The chemical problem at this site on UPF0201 protein DRJ62_00215, from Thermoprotei, was one of mixed character. Greasy side chains lay among charged and polar ones, on both helices and loops. Covering such a surface can release water from the hydrophobic groups, but it also strips water from polar groups that then need new partners.

Target sequence: MKIRVEAEVRPTEDEDKVKAAVLNIITPSNITFEEREGRRLLIAEASNPEALEKLRWRLRLRQILDTARAVMSSSSSGDRVIFYLHKQAAFMGVVTFCTFEEESPLGAIKVEISGANADDVIDWLAPPTFKGKPIFEREPPR

The starting design was a 65-residue minibinder that could not be placed reliably on the target.

Starting sequence: MSLLEIIFELLKNIKPIDDEDINLAEKLYKKIIKDDDDDDSEDKKFKKALKIVDKVIEKKEKKYQ

Modelled complex:
């Protein structure tokens, strides 16, 4: 499994706050900053599903499993799941999905999970629910 | 947290924030309160705050272009 998270640090944003927003969602093993054509980009990476436990817990805390499942399913293919989170919401510890990266004027947090079956990743993160409760809890995919 | 409190916490992340930005946020907030139900879920309330703040940021970033 490979986890890659990207977030632009816009000129009106504090780099430390963008980093804090990402850390509210995942526990990366590596964080780097890159400059590309005048854009500053935070890149966070991990290779294990334990890095996603904060995200997994927050989806249950706010009871948004059905929304998360729908969004992740719409953007998945084979062994890849890609979704976008509202950057400022993440700073406050809230998972809020964006339909596309530019939905927020500051850009979004792009999360890419690859190298594992997309359906298995989605079932682990956001299982289907009955009466607001997940109908199963699976082990993280390897 | 109230809708207004969420809006102001989100605005604190933007540098620099000026009186024009605050006035726009307050105007949009007053419109939302007038036209909407207070029974909104926490998630729906948070999404309303995000829309207001995104609008303020959008206008602010146009000033810098």
């Amino acid at each position: 499994m490979k986890i890659r998270v990207e977030a632009e640090v816009r000129p009106t944003e504090d780099e430390d706050k963008v980093k804090a927003a990402v850390l509210n969602i995942i526990t990366p093993s590596n964080i780097t900053f890159e400059e590309r054509e005048g854009r500053r980009l935070l890149i966070a990476e991990a290779s294990n599903p334990e890095a996603l436990e904060k995200l997994r817990w927050r989806l249950r805390l706010r009871q948004i499993l059905d929304t998360a499942r729908a969004v992740m399913s719409s953007s998945s293919s084979g062994d890849r799941v890609i979704f976008y989170l509202h950057k400022q919401a993440a700073f406050m510890g809230v998972v809020t999905f964006c339909t596309f990266e530019e939905e927020s004027p500051l850009g979004a947090i792009k999360v890419e999970i690859s190298g594992a079956n997309a359906d298995d990743v989605i079932d682990w993160l956001a299982p289907p629910t009955f009466k607001g409760k997940p109908i199963f809890e699976r082990e993280p995919p390897r | 947290m109230s809708l207004l409190e969420i809006i102001f916490e989100l605005l604190k992340n933007i540098k620099p924030i000026d009186d024009e930005d605050i006035n726009l946020a307050e105007k949009l907030y007053k419109k939302i309160i007038k036209d909407d139900d207070d029974d909104d879920s926490e998630d729906k309330k948070f999404k309303k705050a995000l829309k207001i703040v995104d609008k303020v940021i959008e206008k602010k970033e146009k000033k810098y272009q």

All structures and binding effects described here were inferred by computation, and none was observed experimentally. In each trial, a script made one or more swaps in the incumbent, the best design up to that point.

## Trial 1

Y64H ranked level with the starting design. The binder had no reliable placement with either ring at the end of helix 3, so there were no contacts to compare, and the start remained the incumbent.

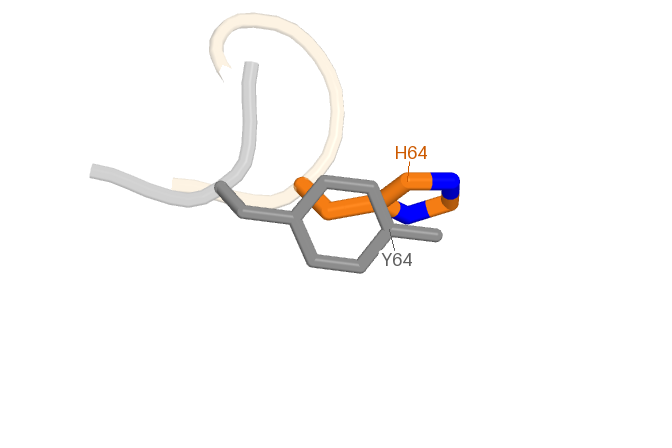
Y64H, with the old side chain in gray and the new in orange; target residues, blue in these close-ups, are too distant to appear here. Only one of the repeated predictions is pictured each time, with dashes for its possible hydrogen bonds; the text goes by what most predictions agree on, which may be fewer bonds.

## Trial 2

M1V made no predicted difference. Shortening the binder's first side chain left the docking uncertain, and the swap was dropped.

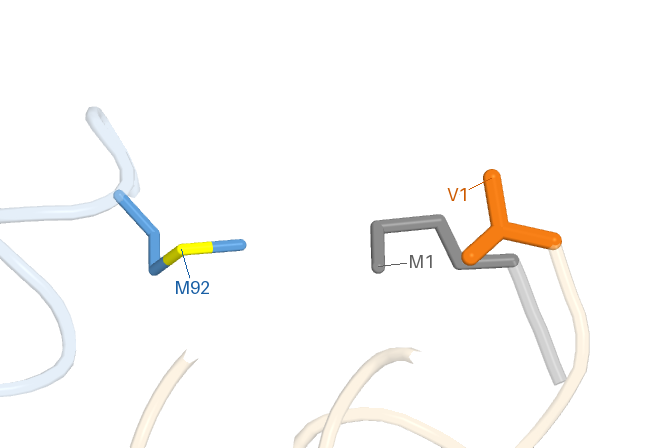
M1V beside target M92.

## Trial 3

I6V was expected neither to help nor to hurt. Removing one carbon from this helix 1 side chain produced no dependable binding mode, and the incumbent stayed.

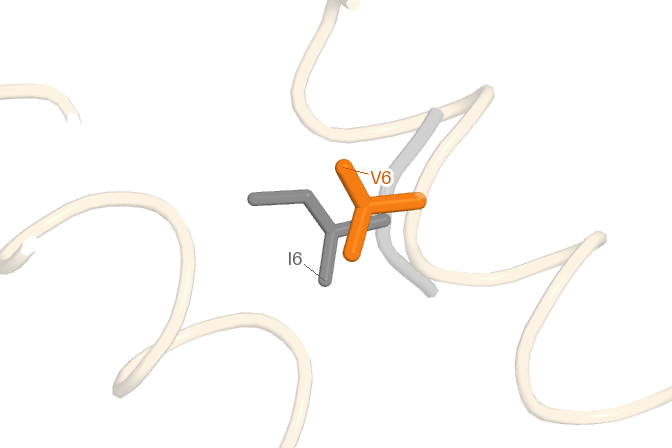
I6V, with no target residue close enough to draw.

## Trial 4

K12R performed about as well as the incumbent in silico. It preserved a positive charge on helix 1, left the binder's position unresolved and was not kept.

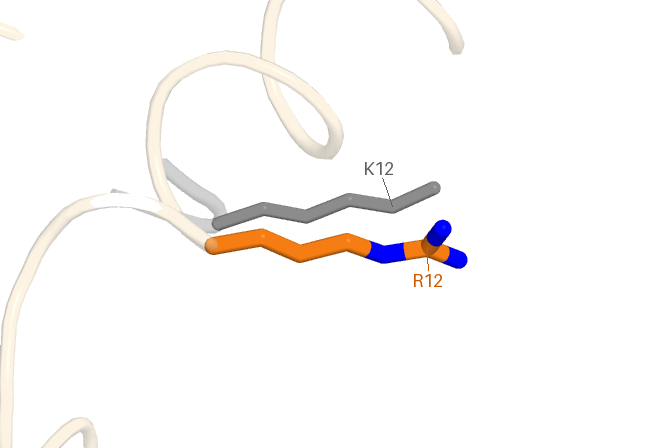
K12R, with no target residue in range.

## Trial 5

L10Y/I14N/K47S/L50V left the ranking essentially unchanged. These swaps spanned helix 1, the following loop and helix 3. Without a credible complex before or after, they revealed little about those positions, and none was retained.

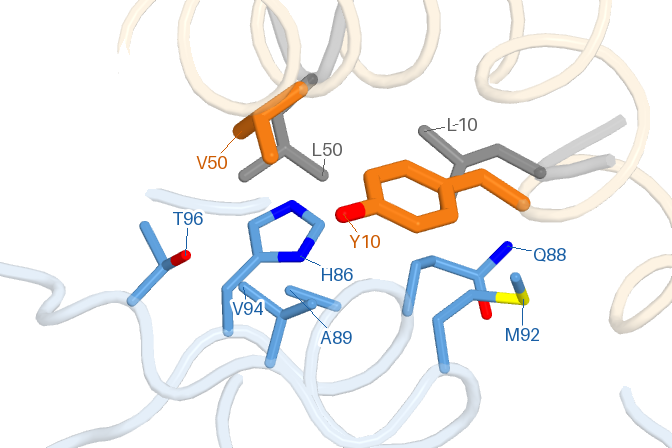
L10Y and L50V near target H86, Q88, A89 and M92.

## Trial 6

P16K ranked better and became the incumbent. The binder now had a discernible placement, yet the new lysine, in the loop after helix 1, made no persistent contact with the target. The benefit was presumably indirect: proline restricts the backbone and lacks an amide hydrogen, so replacing it may have let the loop take a more suitable shape.

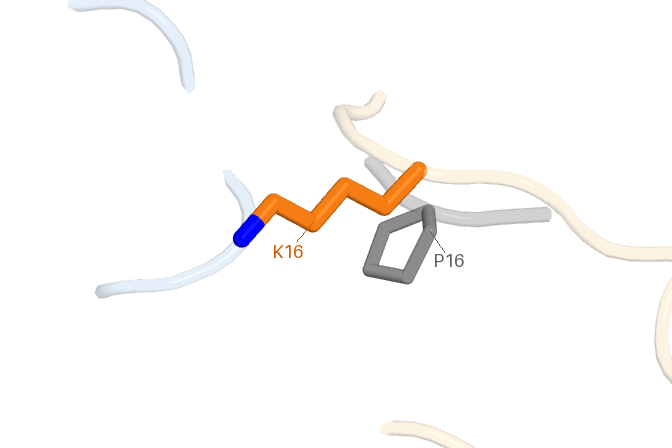
P16K, with no target residue near enough to show.

## Trial 7

N13I was predicted to stabilize the complex and was carried forward. At the end of helix 1, asparagine had rested against target F91. Isoleucine reached target K17, V18 and K87 as well, while its backbone hydrogen-bonded to that of target D14. A branched hydrocarbon plausibly suited this patch because valine, phenylalanine and the stems of lysines offer mostly nonpolar surface.

Nearby, binder K12 met target F91, binder I14 met target L106, and binder K15 bonded to the backbone of target P11. The binder gave up a hydrogen bond from its L10 backbone to target Q88 and a contact between its E58 and target P105.

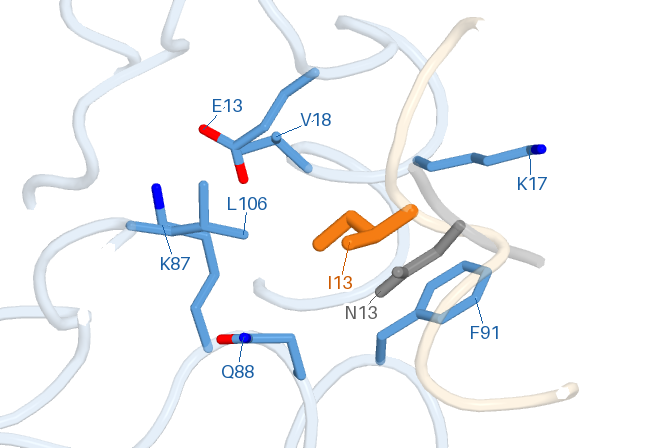
N13I among target K17, V18, K87 and F91.

## Trial 8

I57T outperformed the incumbent in silico by a wide margin and replaced it. Isoleucine on helix 3 had lain against target Q88, P105 and L106. Threonine kept the latter two contacts and hydrogen-bonded to Q88. Its chemistry probably explained the gain, with a methyl group for the nonpolar loop residues and a hydroxyl for the glutamine amide.

Target Q88 also lost a hydrogen bond from binder D54, regained the one from the binder's L10 backbone and came against binder I13. Elsewhere, binder E61 reached target T12, while binder I14 drew away from target L106.

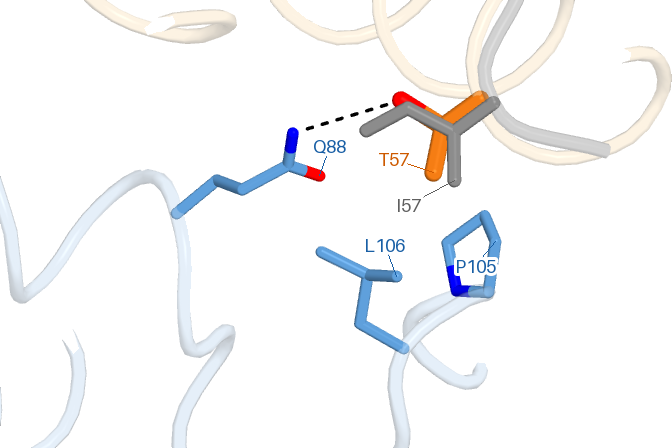
I57T with target Q88, P105 and L106.

## Trial 9

D54M was expected to hurt binding and was discarded. Aspartate on helix 3 had hydrogen-bonded to target H86 and touched target P105. Methionine touched both but lost the bond. Although binder T57 added nonpolar contact with target Q88, that apparently did not compensate for leaving the histidine without its polar partner.

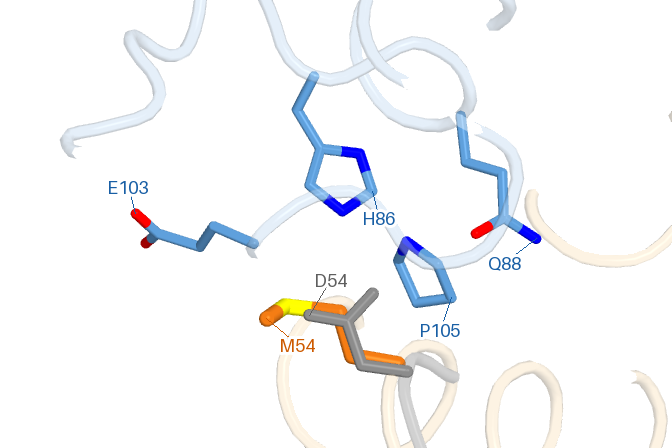
D54M near target H86, Q88, E103 and P105.

## Trial 10

I6Y/L10M/I14F/Y64H ranked better, and all four swaps entered the incumbent. The clearest change was in the binder's loop, where I14 had only grazed the target and F14 settled against target T12 and L106, perhaps because its broad ring filled the gap.

The others preserved their contacts. On helix 1, Y6 lay against target M92, and M10 touched target Q88 and M92 while keeping its backbone bond to Q88. On helix 3, H64 still met target T12. Binder E61 gained contact with target R10, whereas binder K15 and L50 lost side-chain contact with target T12 and A89, respectively. No single swap could be given the credit.

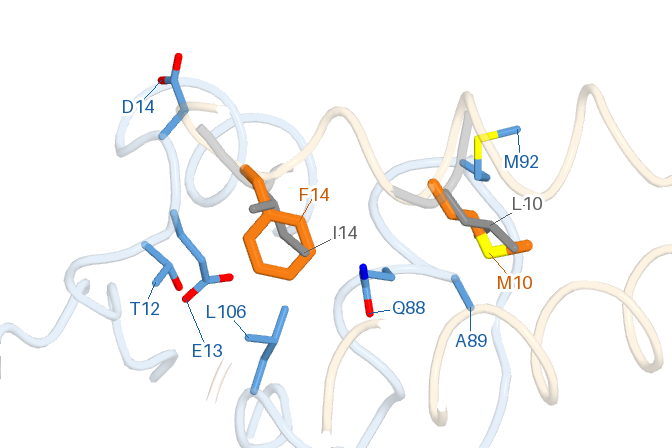
I14F and L10M near target T12, Q88, M92 and L106.

## Trial 11

M1F/E42R/F46Y/L50Y was predicted to destabilize the complex severely and was rejected. The binder could no longer be placed with confidence. In the incumbent, its M1 had touched target M92, and on helix 3 its F46 had covered target A89, M92 and V94, its L50 had met target H86, and its E42 had no lasting partner. A hydroxyl in the greasy patch at 46 or extra bulk at 50 might have been responsible, but neither was tested alone.

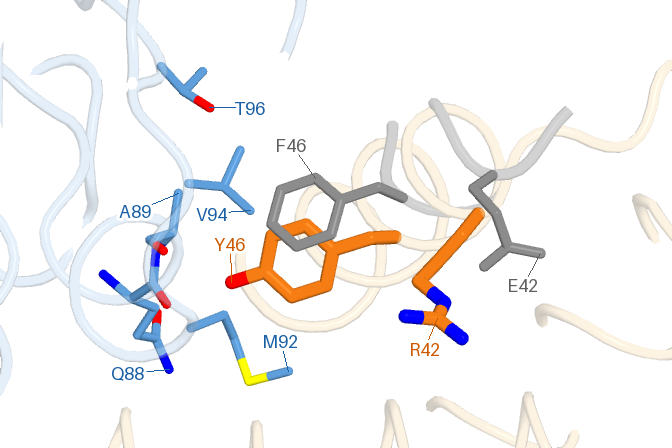
F46Y and E42R laid onto the earlier design's pose, with target A89, M92 and V94 among the residues drawn.

## Trial 12

K47M badly underperformed in silico, so lysine stayed. This helix 3 residue had made no steady contact with the target, yet with methionine the binder lost its defined placement. The contacts did not explain the result; the charge may have mattered to the binder's fold or overall electrostatics.

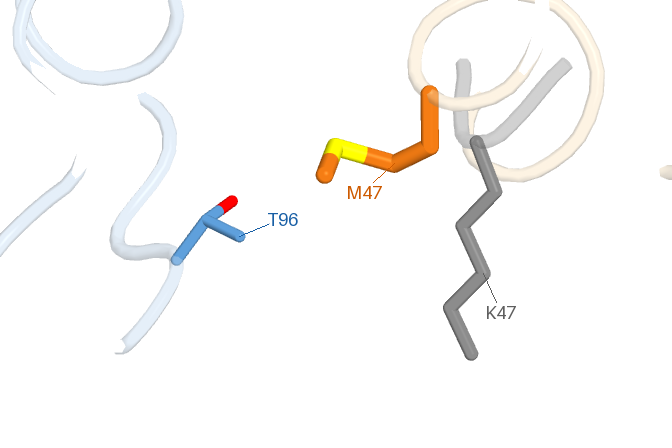
K47M laid onto the earlier design's pose, near target T96.

## Trial 13

With L11K, the design ranked far worse, and the swap was dropped. Both side chains only brushed target Q88, but the surroundings shifted. Binder M1 lost target M92 and binder M10 lost side-chain contact with target Q88, while binder L50 and K60 gained target A89 and T12, respectively. Leucine may have braced helix 1 against the rest of the binder, a role poorly suited to a charged residue.

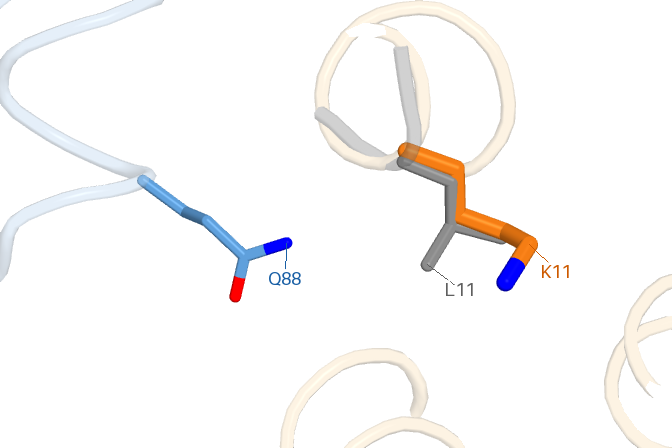
L11K beside target Q88.

## Trial 14

K51R had no clear predicted effect and was not adopted. Neither side chain engaged the target consistently from this spot on helix 3, and the positive charge was conserved.

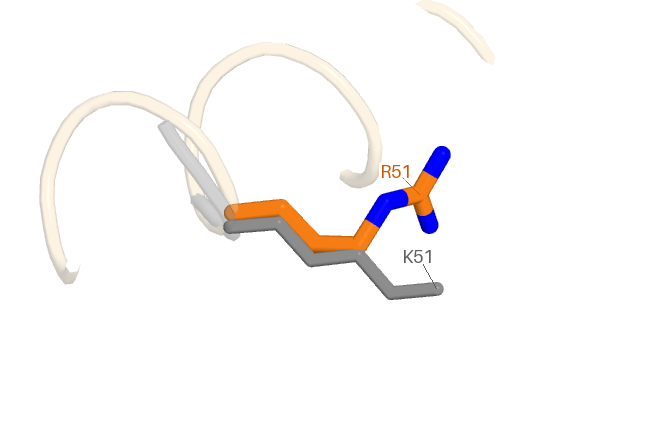
K51R, with no target residue within drawing distance.

## Trial 15

E42K/D43Q/D54G/E61F was expected to hurt binding greatly, and the incumbent stood. Along helix 3, position 42 still had no steady partner, but D43Q exchanged a salt bridge with target R62 for a hydrogen bond to its backbone. D54G removed the bond to target H86 and most contact with target P105. E61 had formed a salt bridge with target R10, hydrogen-bonded to target T12 and touched target L106; phenylalanine merely skimmed R10.

Binder M1 also lost target M92, and binder M10 lost its hold on target Q88. Removing four acids likely spoiled the match to the target's arginines and histidine, and glycine may have loosened the helix, though the individual costs could not be separated.

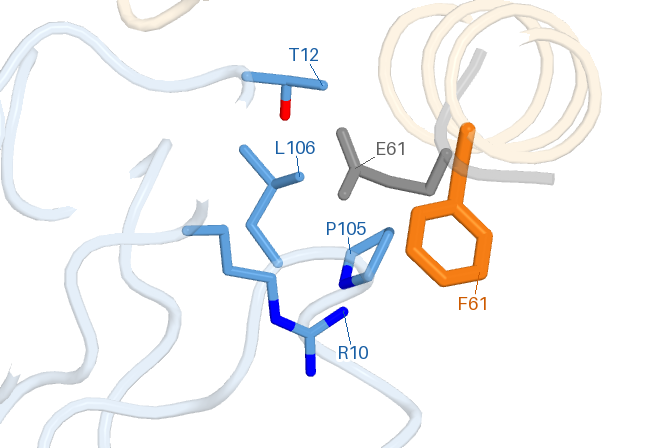
E61F with target R10, T12, P105 and L106.

## Trial 16

E58A ranked alongside the incumbent and was not kept. Alanine touched target P105 just as glutamate had, suggesting that this helix 3 contact needed only the base of the side chain.

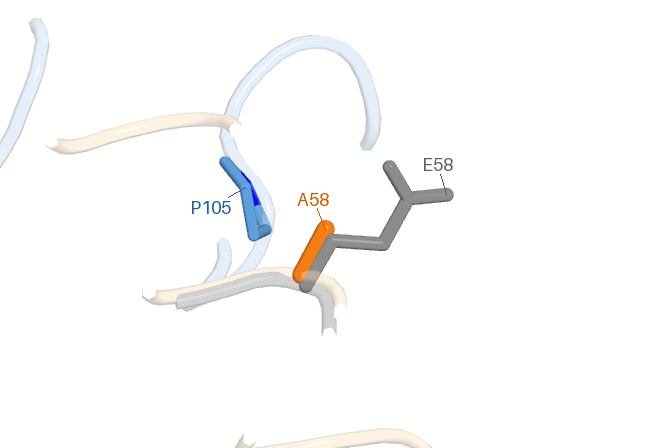
E58A beside target P105.

## Trial 17

E58M likewise neither outperformed nor underperformed in silico, and glutamate remained. Methionine kept the contact with target P105 and found no new partner. Together with alanine, it suggested that neither charge nor length mattered much here.

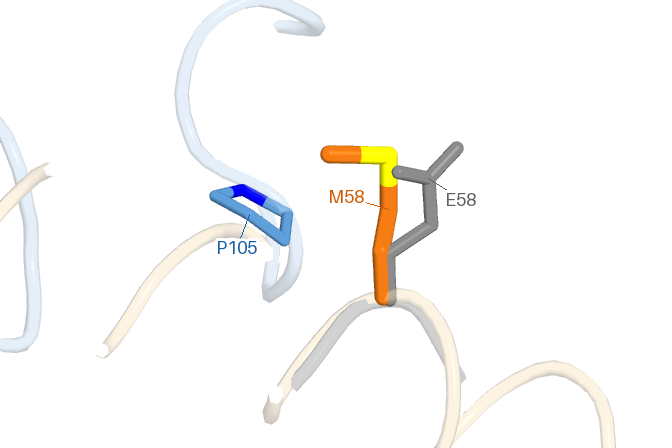
E58M beside target P105.

## Trial 18

M1F, this time alone, left predicted stability about the same and was not retained. Phenylalanine took over the contact with target M92. Binder V53 gained target Q88, while binder E61 lost some contact with target R10. This tolerance suggested that the collapse in trial 11 involved the helix 3 swaps.

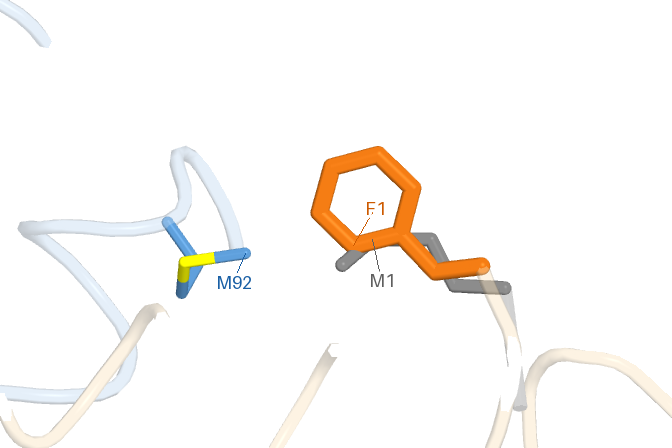
M1F next to target M92.

## Trial 19

L11P/I13S/K15L/E61P underperformed heavily in silico and was rejected. No trustworthy placement survived. Serine removed the hydrocarbon that binder I13 had set against target K17, V18, K87, Q88 and F91. Leucine replaced binder K15, which had bonded to the backbone at target P11 and T12 and lain along target E13 and D14. The prolines could have distorted helices 1 and 3, and the one at 61 also removed the acid paired with target R10. Any of these might have contributed.

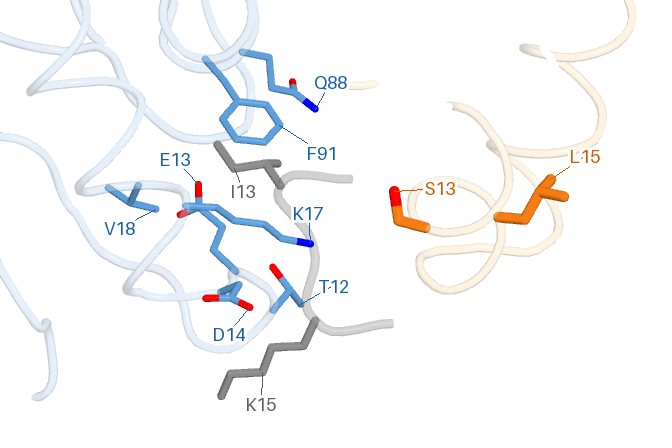
I13S and K15L laid onto the earlier design's pose, near target E13, D14, K17, V18 and F91.

## The resulting design

The best design overall came from trial 10 and carried I6Y/L10M/N13I/I14F/P16K/I57T/Y64H. It ranked far better than the start, and its interface was predicted with confidence.

Final sequence: MSLLEYIFEMLKIFKKIDDEDINLAEKLYKKIIKDDDDDDSEDKKFKKALKIVDKVTEKKEKKHQ

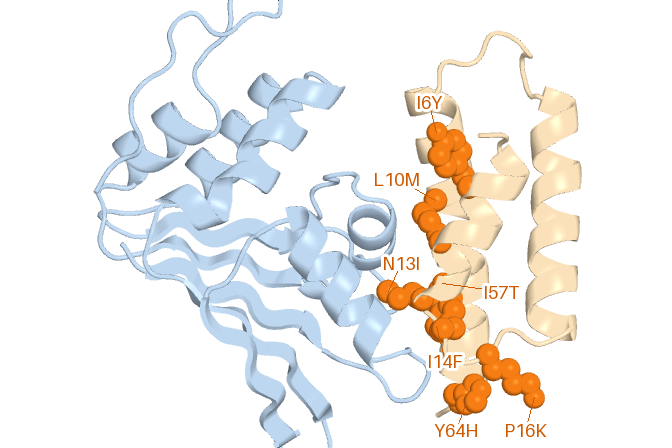
The final complex, with the target in pale blue, the binder in pale orange and side chains that differ from the start as orange spheres.

## What the predictions favored

The predictions favored nonpolar anchors interleaved with specific polar partners. The strongest single-swap evidence supported a hydrophobic side chain at binder position 13, against target V18 and F91, and a small hydroxyl-bearing one at 57, bonding to target Q88 beside P105 and L106. Binder D54, a hydrogen-bond partner for target H86, was preferred to methionine.

Other preferences rested on modelled contacts and combined swaps. Binder Y6, M10 and F46 surrounded target M92, and binder F14 covered target T12 and L106. The backbone of binder residues 13 to 15 bonded to the target's P11–D14 loop, and acids at binder 43 and 61 paired with target R62 and R10.

Binder positions 1, 51 and 58 tolerated the replacements tried. The predictions argued against proline at 16, lysine at 11 and methionine at 47, although these positions had little or no direct contact with the target. Less specifically, they disfavored stripping the acids from helix 3, placing tyrosines at 46 and 50 together, and introducing prolines into the contacting helices.